The target is a ThiS family protein from Clostridia, or possibly one domain of it. The site in question is a patch of strands and loops in which nonpolar side chains lie alongside charged ones, and the binder is an antibody Fv.

Target sequence: MRVTVTFLGPAASFAGRTAAVLEVAAPATVKEILEVAANECGFRVDPAAWAVLLDGRGVPPEDWDACTVDQDCQLTVLPMLAGG

Starting heavy-chain and light-chain sequences: VH: QVQLVQSGAEVKKPGSSVKVSCKASGGTISKYIISWVRQAPGQGLEWMGWILPDYRIINYAQKFQGRVIITADESSNTAYMELNSLKSEDTAVYYCAKYRQEKTRKFPFSLNSGLDIWGQGTMVTVSS VL: DIVLTQTPLSLPVSLGDQASISCRSSQSLLNSDGDNSLHWYLQKPGQSPKLLIYKASNRASGVPDRFSGSGSGTDFTLKISRVEAEDLGVYFCSQNSKSATITFGAGTKLELK

Predicted structure:
Amino acid sequence: MRVTVTFLGPAASFAGRTAAVLEVAAPATVKEILEVAANECGFRVDPAAWAVLLDGRGVPPEDWDACTVDQDCQLTVLPMLAGG
Amino acid sequence: QVQLVQSGAEVKKPGSSVKVSCKASGGTISKYIISWVRQAPGQGLEWMGWILPDYRIINYAQKFQGRVIITADESSNTAYMELNSLKSEDTAVYYCAKYRQEKTRKFPFSLNSGLDIWGQGTMVTVSS
Amino acid sequence: DIVLTQTPLSLPVSLGDQASISCRSSQSLLNSDGDNSLHWYLQKPGQSPKLLIYKASNRASGVPDRFSGSGSGTDFTLKISRVEAEDLGVYFCSQNSKSATITFGAGTKLELK
């Protein structure tokens, strides 16, 4: 399946690009897709640093391992603001 | 029933800053995706950015990146939009609006729906 | 960037007429779940915009059933079956697909002949 990953704000700086198009075997979890993105870009999978949207809908970090994708989609990665 | 009430009209000089408030009632501001949209006199609508306080995420329109600061204060149940280095072309009505909530077990929030509640608008006039 | 083109920009009507407003997107707004991230607002004179239709075809709370939305992908239509005086104003389409941003059409002014 084809997954387009869009990196917003500081996420783009870490990835070294604003977007990546990935070929990922279906089915895959959100975490697995993020790991493919990390291998192809300077991006690191870090649930404390990033928020993730699957086709515009938020996926909390605790669900990345369980949220399965089986068709072409878009992931959007954006930074979470620093916590105290 | 959720309402968004904005601060009053402002007259500003070029080069100054403005901070518009958006207070929620009948709901909790930190649970909402709050968007800021402006409308110059006789013109269309222009998106400026949004904030989702509970998830600590913000997104700004590229045109306003570096000039706009969007914040929220849970204790006062209020969102804010600050626009710096004002010019005459920033004269507009500024609206806050919330996304229609689309929560499921799998997806606690969505950016795919429309803006279902709007504030009354705040006129900001930038003149010498 | 996604551009929305509304036609017509001005729509003169008589009360009781059917009205039809078009919104065309430069890119598909169809999401993988089958929903379109295309929405319609009415702004009456001196008022804030109000959501009429979300996700192409769903009426927002309190919106009369004389309003209907249709279309998918790049071509969308808002119809009013019988125009009433309270329907006069400017209609905007908007999109918030894929990039977590919002774009608005230029607006269509529904006005009396």

Residues are numbered sequentially along each chain, not by an antibody numbering scheme. All structures and binding changes here are computed predictions, not measurements. The starting design is the first lead.

## Mutant 1

With alanine in place of heavy-chain Lys103 and leucine in place of heavy-chain Pro108, both in CDR-H3, the mutant ranks lower than the current lead. Lys103 has no lasting target contact, while Pro108 rests against target Pro60. The mutant cannot be placed reliably, so contacts cannot show which mutation is responsible.

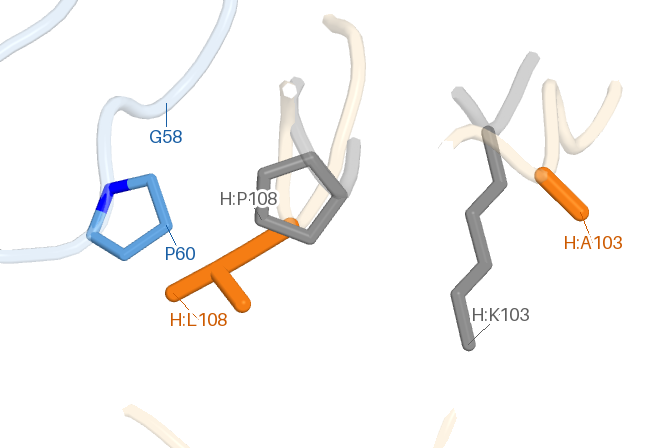
Heavy-chain Pro108 to leucine and Lys103 to alanine near target Gly58 and Pro60, with old side chains gray, new ones orange and target residues blue. Here and below, any dashes link polar atoms that lie close in one sampled model; the text follows the consensus of the predictions, so the two can differ.

## Mutant 2

Glutamate in place of heavy-chain Tyr55, leucine in place of heavy-chain Ile57 and alanine in place of light-chain Ser99 together outperform the lead in silico. In CDR-H2, Leu57 keeps isoleucine's nonpolar contacts with target Ala51, Leu78 and Met80, and position 55 still only grazes Met80. In CDR-L3, Ala99 brushes target Thr6 and Thr76 as well as Leu8 and Gln74. These small differences do not clearly explain the gain. The mutant becomes the current lead.

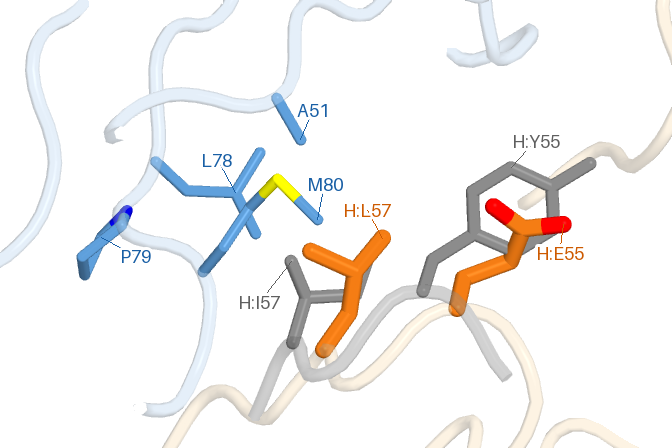
Heavy-chain Ile57 to leucine and Tyr55 to glutamate, with target Ala51, Leu78 and Met80.

## Mutant 3

This mutant has glutamine in place of heavy-chain Phe109 and glycine in place of both light-chain Asp33 and Ala100. Predicted affinity falls sharply, and no dependable pose emerges. In the lead, Phe109 lies against target Leu53 and Gly58, Asp33 forms a salt bridge with target Arg57, and Ala100 makes only glancing contact. Losing both a ring and a complementary charge is plausibly costly.

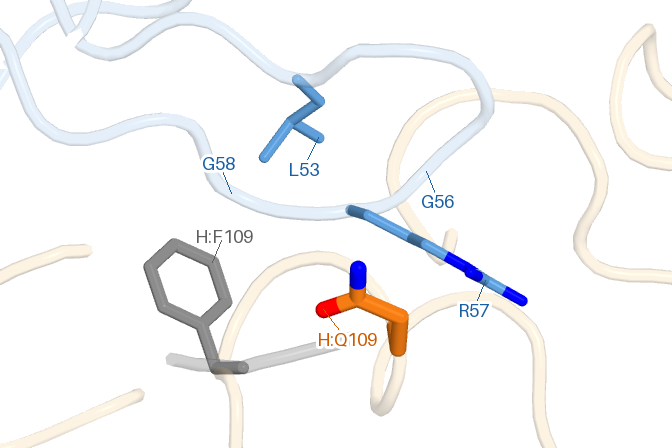
Heavy-chain Phe109 to glutamine, overlaid on the lead's pose near target Leu53 and Gly58.

## Mutant 4

Heavy-chain aspartate in place of Thr104, arginine in place of Lys106 and leucine in place of Pro108 give what is expected to be a stronger binder. Asp104 forms a salt bridge with target Arg57, as does the unchanged heavy-chain Glu102. Leu108 keeps the contact with target Pro60 and adds a backbone hydrogen bond to target Gly58, fitting the fact that leucine has the amide hydrogen proline lacks.

These gains seem to outweigh a few lost contacts and the shift of position 106 from target Cys67 toward the like-charged Arg57. Leu108 also appears in mutant 1, so it is no guarantee alone. All three mutations carry forward.

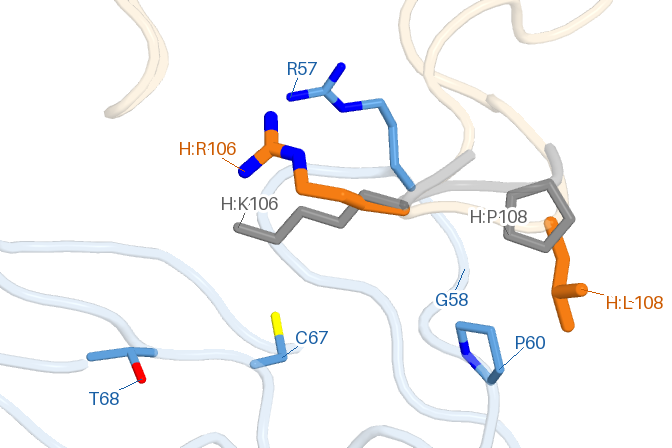
Heavy-chain Lys106 to arginine and Pro108 to leucine, with target Arg57, Gly58, Pro60 and Cys67.

## Mutant 5

Tyrosine in place of heavy-chain Phe109, combined with histidine in place of light-chain Ser32, ranks higher. Tyr109 preserves phenylalanine's contacts, including a backbone hydrogen bond with target Gly58. In CDR-L1, His32 retains serine's hydrogen bond to target Asp55 and its contact with Cys73, while adding a backbone hydrogen bond to Asp55 and packing against Leu54 and Asp55. A polar ring may suit this mixed surface. This mutant is now the current lead.

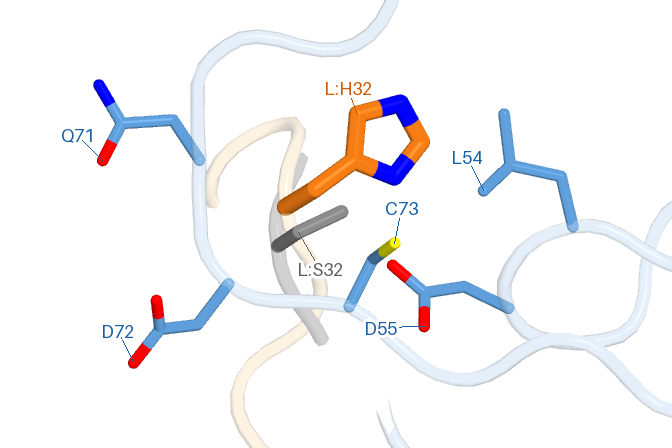
Light-chain Ser32 to histidine, with target Leu54, Asp55 and Cys73.

## Mutant 6

Phenylalanine in place of heavy-chain Glu55, serine in place of light-chain His32 and phenylalanine in place of light-chain Ser97 are computed to be highly unfavorable. The mutant has no trustworthy pose. It gives up histidine's ring and adds bulk at positions that only skim target Met80 and Gln74, and either change could hurt.

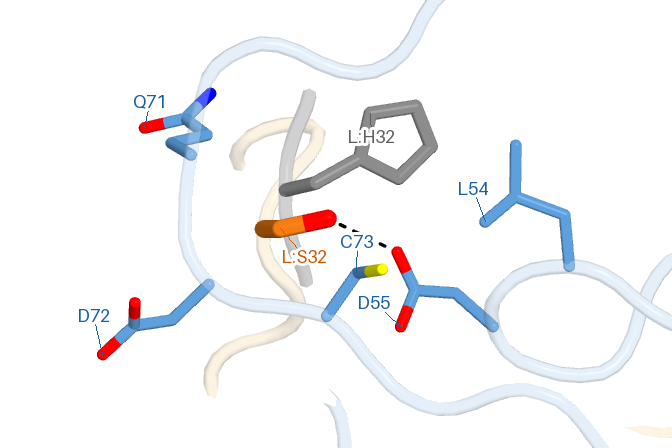
Light-chain His32 to serine, with target Leu54, Asp55 and Cys73.

## Mutant 7

With proline in place of heavy-chain Leu111 and serine in place of light-chain Asp33, the mutant underperforms badly in silico. Pro111 still meets target Leu53 but loses the backbone hydrogen bond with target Gly56, as might be expected without an amide hydrogen. Ser33 trades the salt bridge to target Arg57 for hydrogen bonds to Asp55, and light-chain His32 leaves target Leu54. The new bonds apparently do not compensate.

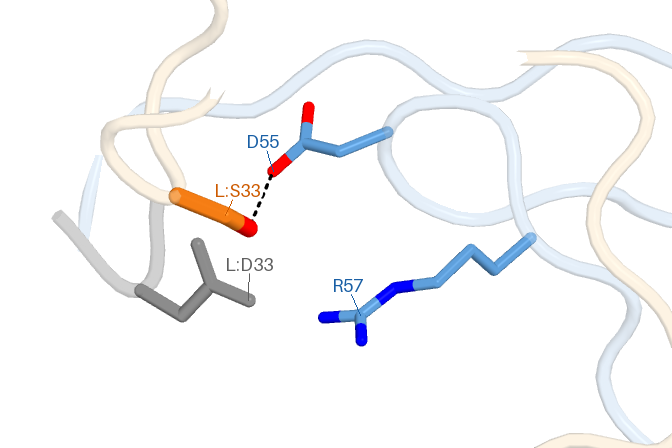
Light-chain Asp33 to serine, with target Asp55 and Arg57.

## Mutant 8

Here glutamate is in place of heavy-chain Asn112, tyrosine in place of light-chain Asp35 and glutamine in place of light-chain Lys98. Predicted affinity falls steeply. Glu112 gains a salt bridge with target Arg57 but forfeits asparagine's hydrogen bond to the backbone of target Asp55. Tyr35 cannot keep aspartate's salt bridge to Arg57, and Gln98 has only a faint hold on target Gln74. A new charge pair need not repay what is lost around it.

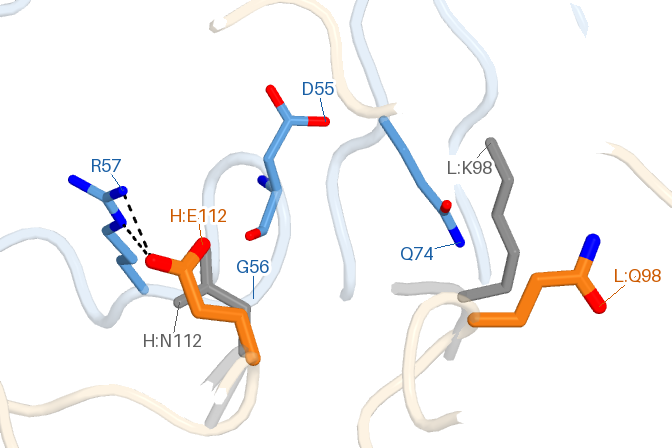
Heavy-chain Asn112 to glutamate and light-chain Lys98 to glutamine, with target Asp55, Arg57 and Gln74.

## Mutant 9

Methionine in place of heavy-chain Arg56, asparagine in place of heavy-chain Leu108 and tyrosine in place of light-chain His32 yield what is expected to be a weaker binder. Met56 and Asn108 keep their predecessors' backbone hydrogen bonds, to target Leu81 and Gly58 respectively. Tyr32 gains a backbone bond to target Gln71 but loses histidine's other hydrogen bond to Asp55 and its contact with Cys73, perhaps because the larger ring fits less well.

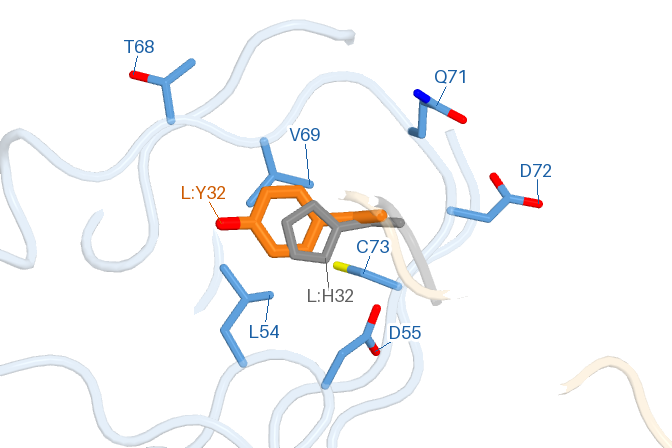
Light-chain His32 to tyrosine, with target Asp55, Gln71 and Cys73.

## Mutant 10

The heavy chain takes serine in place of Arg56, glycine in place of Leu108 and arginine in place of Ser110, and the mutant ranks far lower. Its placement is uncertain. The first two mutations strip side chains that lie against target Leu81 and Pro60, while the third puts positive charge near target Arg57. Any of these could contribute.

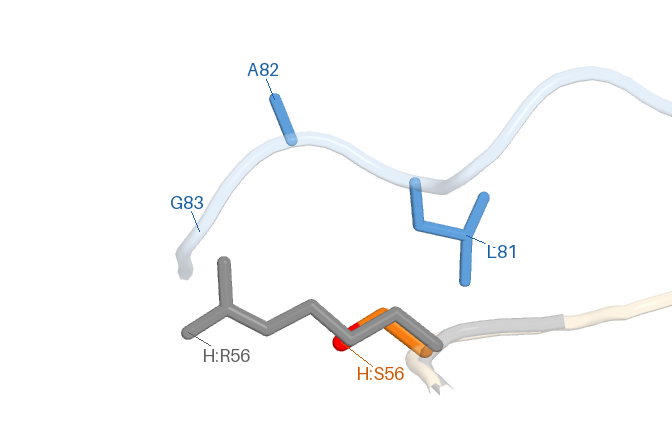
Heavy-chain Arg56 to serine, overlaid on the lead's pose beside target Leu81 and Ala82.

## Mutant 11

With tyrosine in place of heavy-chain Glu55, phenylalanine in place of heavy-chain Tyr109 and serine in place of light-chain His32, predicted affinity falls. The heavy-chain reversions leave their contacts as they are. Ser32 still hydrogen-bonds to target Asp55 but lacks the ring's packing against Asp55 and target Leu54, the most visible candidate for the loss.

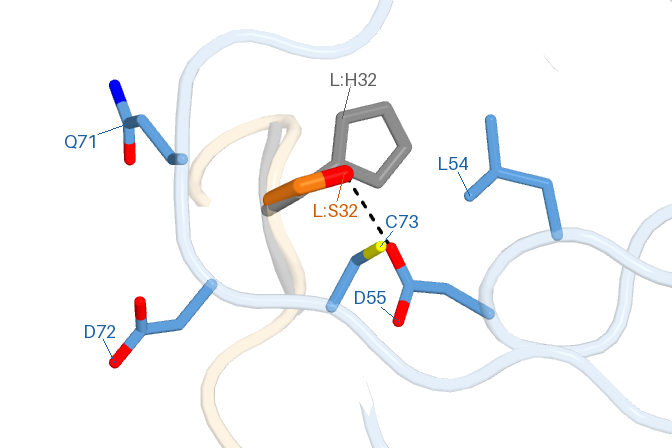
Light-chain His32 to serine, shown beside target Leu54 and Asp55.

## Mutant 12

Phenylalanine in place of heavy-chain Tyr109 and valine in place of heavy-chain Leu111 rank about level with the current lead, which stays. Phe109 makes the same contacts as tyrosine. The shorter Val111 touches target Gly56 instead of Leu53 and keeps its backbone bond with Gly56. Tyrosine's hydroxyl looks dispensable, hinting that light-chain His32 matters more in mutant 5, although no mutant isolates it.

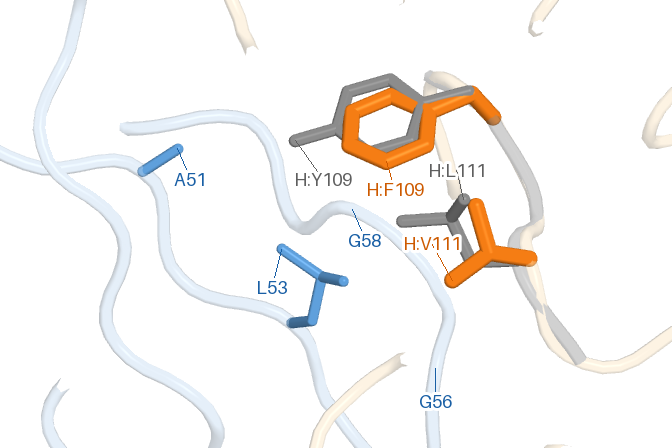
Heavy-chain Tyr109 to phenylalanine and Leu111 to valine, with target Leu53, Gly56 and Gly58.

## Mutant 13

Heavy-chain glutamate in place of Arg56, threonine in place of Tyr109 and isoleucine in place of Leu111 are computed to be strongly unfavorable. No reliable complex is predicted. Threonine cannot cover target Leu53 and Gly58 as a ring does, which may matter, but the charge reversal beside target Leu81 and the change at 111 are also suspects.

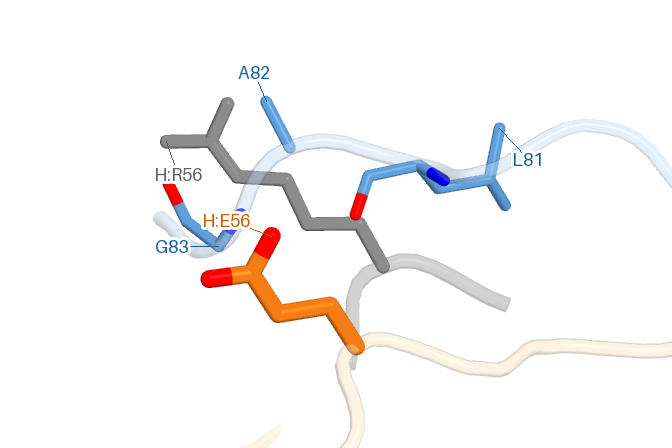
Heavy-chain Arg56 to glutamate, with target Leu81, Ala82 and Gly83.

## Mutant 14

With heavy-chain proline in place of Leu108, phenylalanine in place of Tyr109 and phenylalanine in place of Leu115, the mutant underperforms in silico. Position 109 keeps its contacts and position 115 stays off the target. Pro108 still touches target Pro60 but loses the backbone bond to Gly58, while neighboring heavy-chain Phe107 withdraws from target Leu54 and Gly58. This supports a role for backbone pairing at 108.

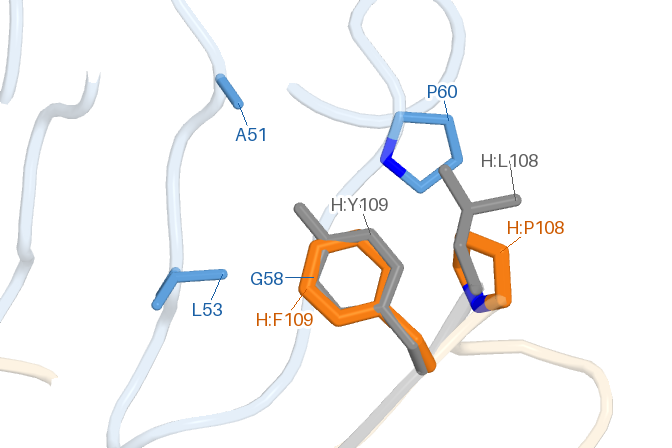
Heavy-chain Tyr109 to phenylalanine and Leu108 to proline, with target Leu53, Gly58 and Pro60.

## Mutant 15

Proline in place of heavy-chain Ile58, aspartate in place of heavy-chain Leu108 and arginine in place of light-chain Lys98 give what is expected to be a much weaker binder. The pose shifts. Pro58 loses isoleucine's contact with target Leu81, and heavy-chain Arg56 loses its backbone bond there. Asp108 abandons target Gly58 and Pro60 for a salt bridge with Arg57, while Arg98 stays against target Gln74. Disturbing both heavy-chain loops probably outweighs the added charge pair.

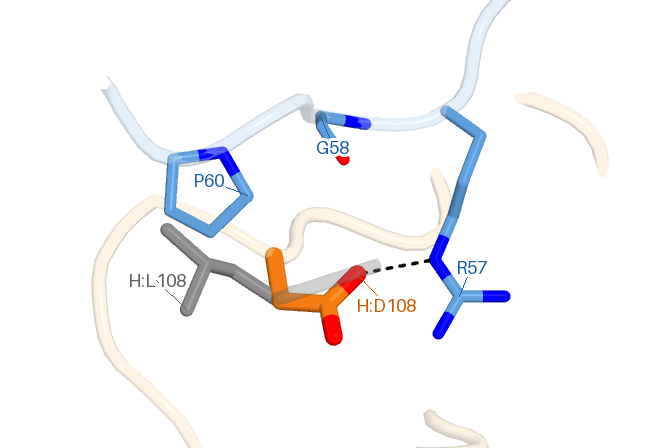
Heavy-chain Leu108 to aspartate, with target Arg57, Gly58 and Pro60.

## Mutant 16

Histidine in place of both heavy-chain Tyr109 and Leu111 ranks much lower, and the binding geometry is unresolved. In the lead, both residues lean on target Leu53. Histidine is aromatic but fairly polar, so two of them may be poor partners for this nonpolar side chain.

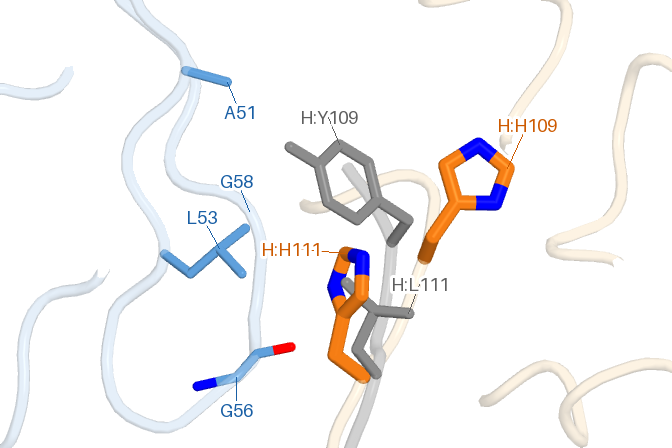
Heavy-chain Tyr109 and Leu111 to histidine, overlaid on the lead's pose near target Leu53, Gly56 and Gly58.

## Mutant 17

When glutamate stands in place of heavy-chain Tyr109, lysine in place of light-chain Asp35 and asparagine in place of light-chain Ser97, predicted affinity falls a long way. No credible pose is found. Glu109 would put charge against target Leu53, and Lys35 could turn attraction to target Arg57 into repulsion. Ser97 has little contact to lose.

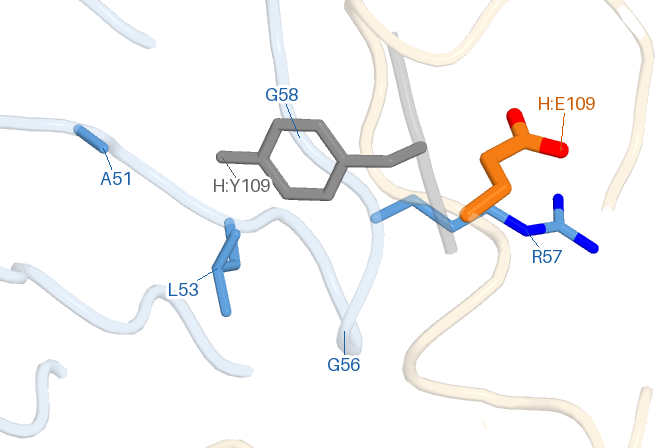
Heavy-chain Tyr109 to glutamate, overlaid on the lead's pose near target Leu53, Arg57 and Gly58.

## Mutant 18

Heavy-chain lysine in place of Arg56, isoleucine in place of Leu108 and threonine in place of Asn112 are computed to be very unfavorable. Lys56 and Ile108 keep the earlier contacts. Thr112 hydrogen-bonds to target Arg57 instead of the backbone of target Asp55, a backbone bond also lost in mutant 8. Still, the contacts do not fully explain so large a drop.

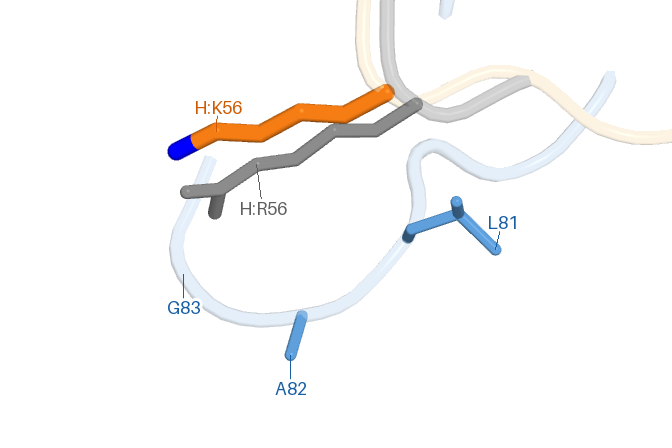
Heavy-chain Arg56 to lysine, with target Leu81, Ala82 and Gly83.

## What the target wants

Mutant 5 is the best design overall, ranking far higher than the start, with a confidently predicted interface. It carries heavy-chain Glu55, Leu57, Asp104, Arg106, Leu108 and Tyr109, and light-chain His32 and Ala99.

Final sequences: VH: QVQLVQSGAEVKKPGSSVKVSCKASGGTISKYIISWVRQAPGQGLEWMGWILPDERLINYAQKFQGRVIITADESSNTAYMELNSLKSEDTAVYYCAKYRQEKDRRFLYSLNSGLDIWGQGTMVTVSS VL: DIVLTQTPLSLPVSLGDQASISCRSSQSLLNHDGDNSLHWYLQKPGQSPKLLIYKASNRASGVPDRFSGSGSGTDFTLKISRVEAEDLGVYFCSQNSKAATITFGAGTKLELK

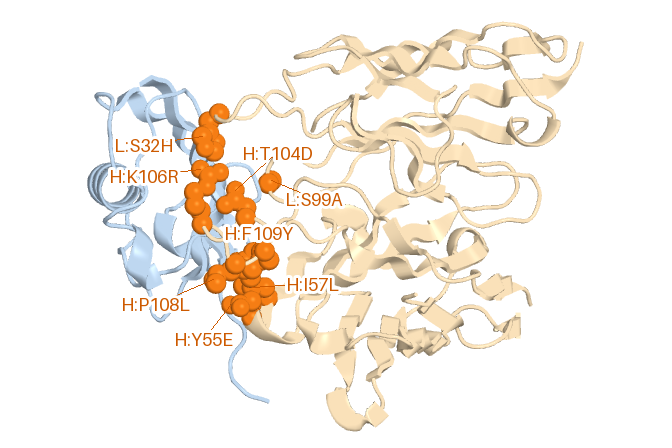
The whole final complex, with the target pale blue, the binder pale orange and side chains that differ from the start as orange spheres.

Because mutations come in groups, each position's role is an inference. The predictions favor a CDR-H3 that pairs its backbone with target Gly56 and Gly58 through heavy-chain positions 108, 109 and 111. They favor leucine at 108, tyrosine or phenylalanine at 109 and leucine or valine at 111, with heavy-chain Phe107 covering target Leu54 and Val59.

Target Arg57 calls for acidic partners, supplied by heavy-chain Glu102 and Asp104 and light-chain Asp33 and Asp35. Target Asp55 suits hydrogen bonding from light-chain His32 and heavy-chain Asn112. In CDR-H2, the predictions favor keeping heavy-chain Arg56 and Ile58 against target Leu81, and a branched nonpolar residue at 57 against target Ala51, Leu78 and Met80.

They argue against proline at heavy-chain 58, 108 or 111, against small or strongly polar residues at heavy-chain 109, against removing the CDR-L1 aspartates, and against trading a backbone hydrogen bond for another contact with target Arg57.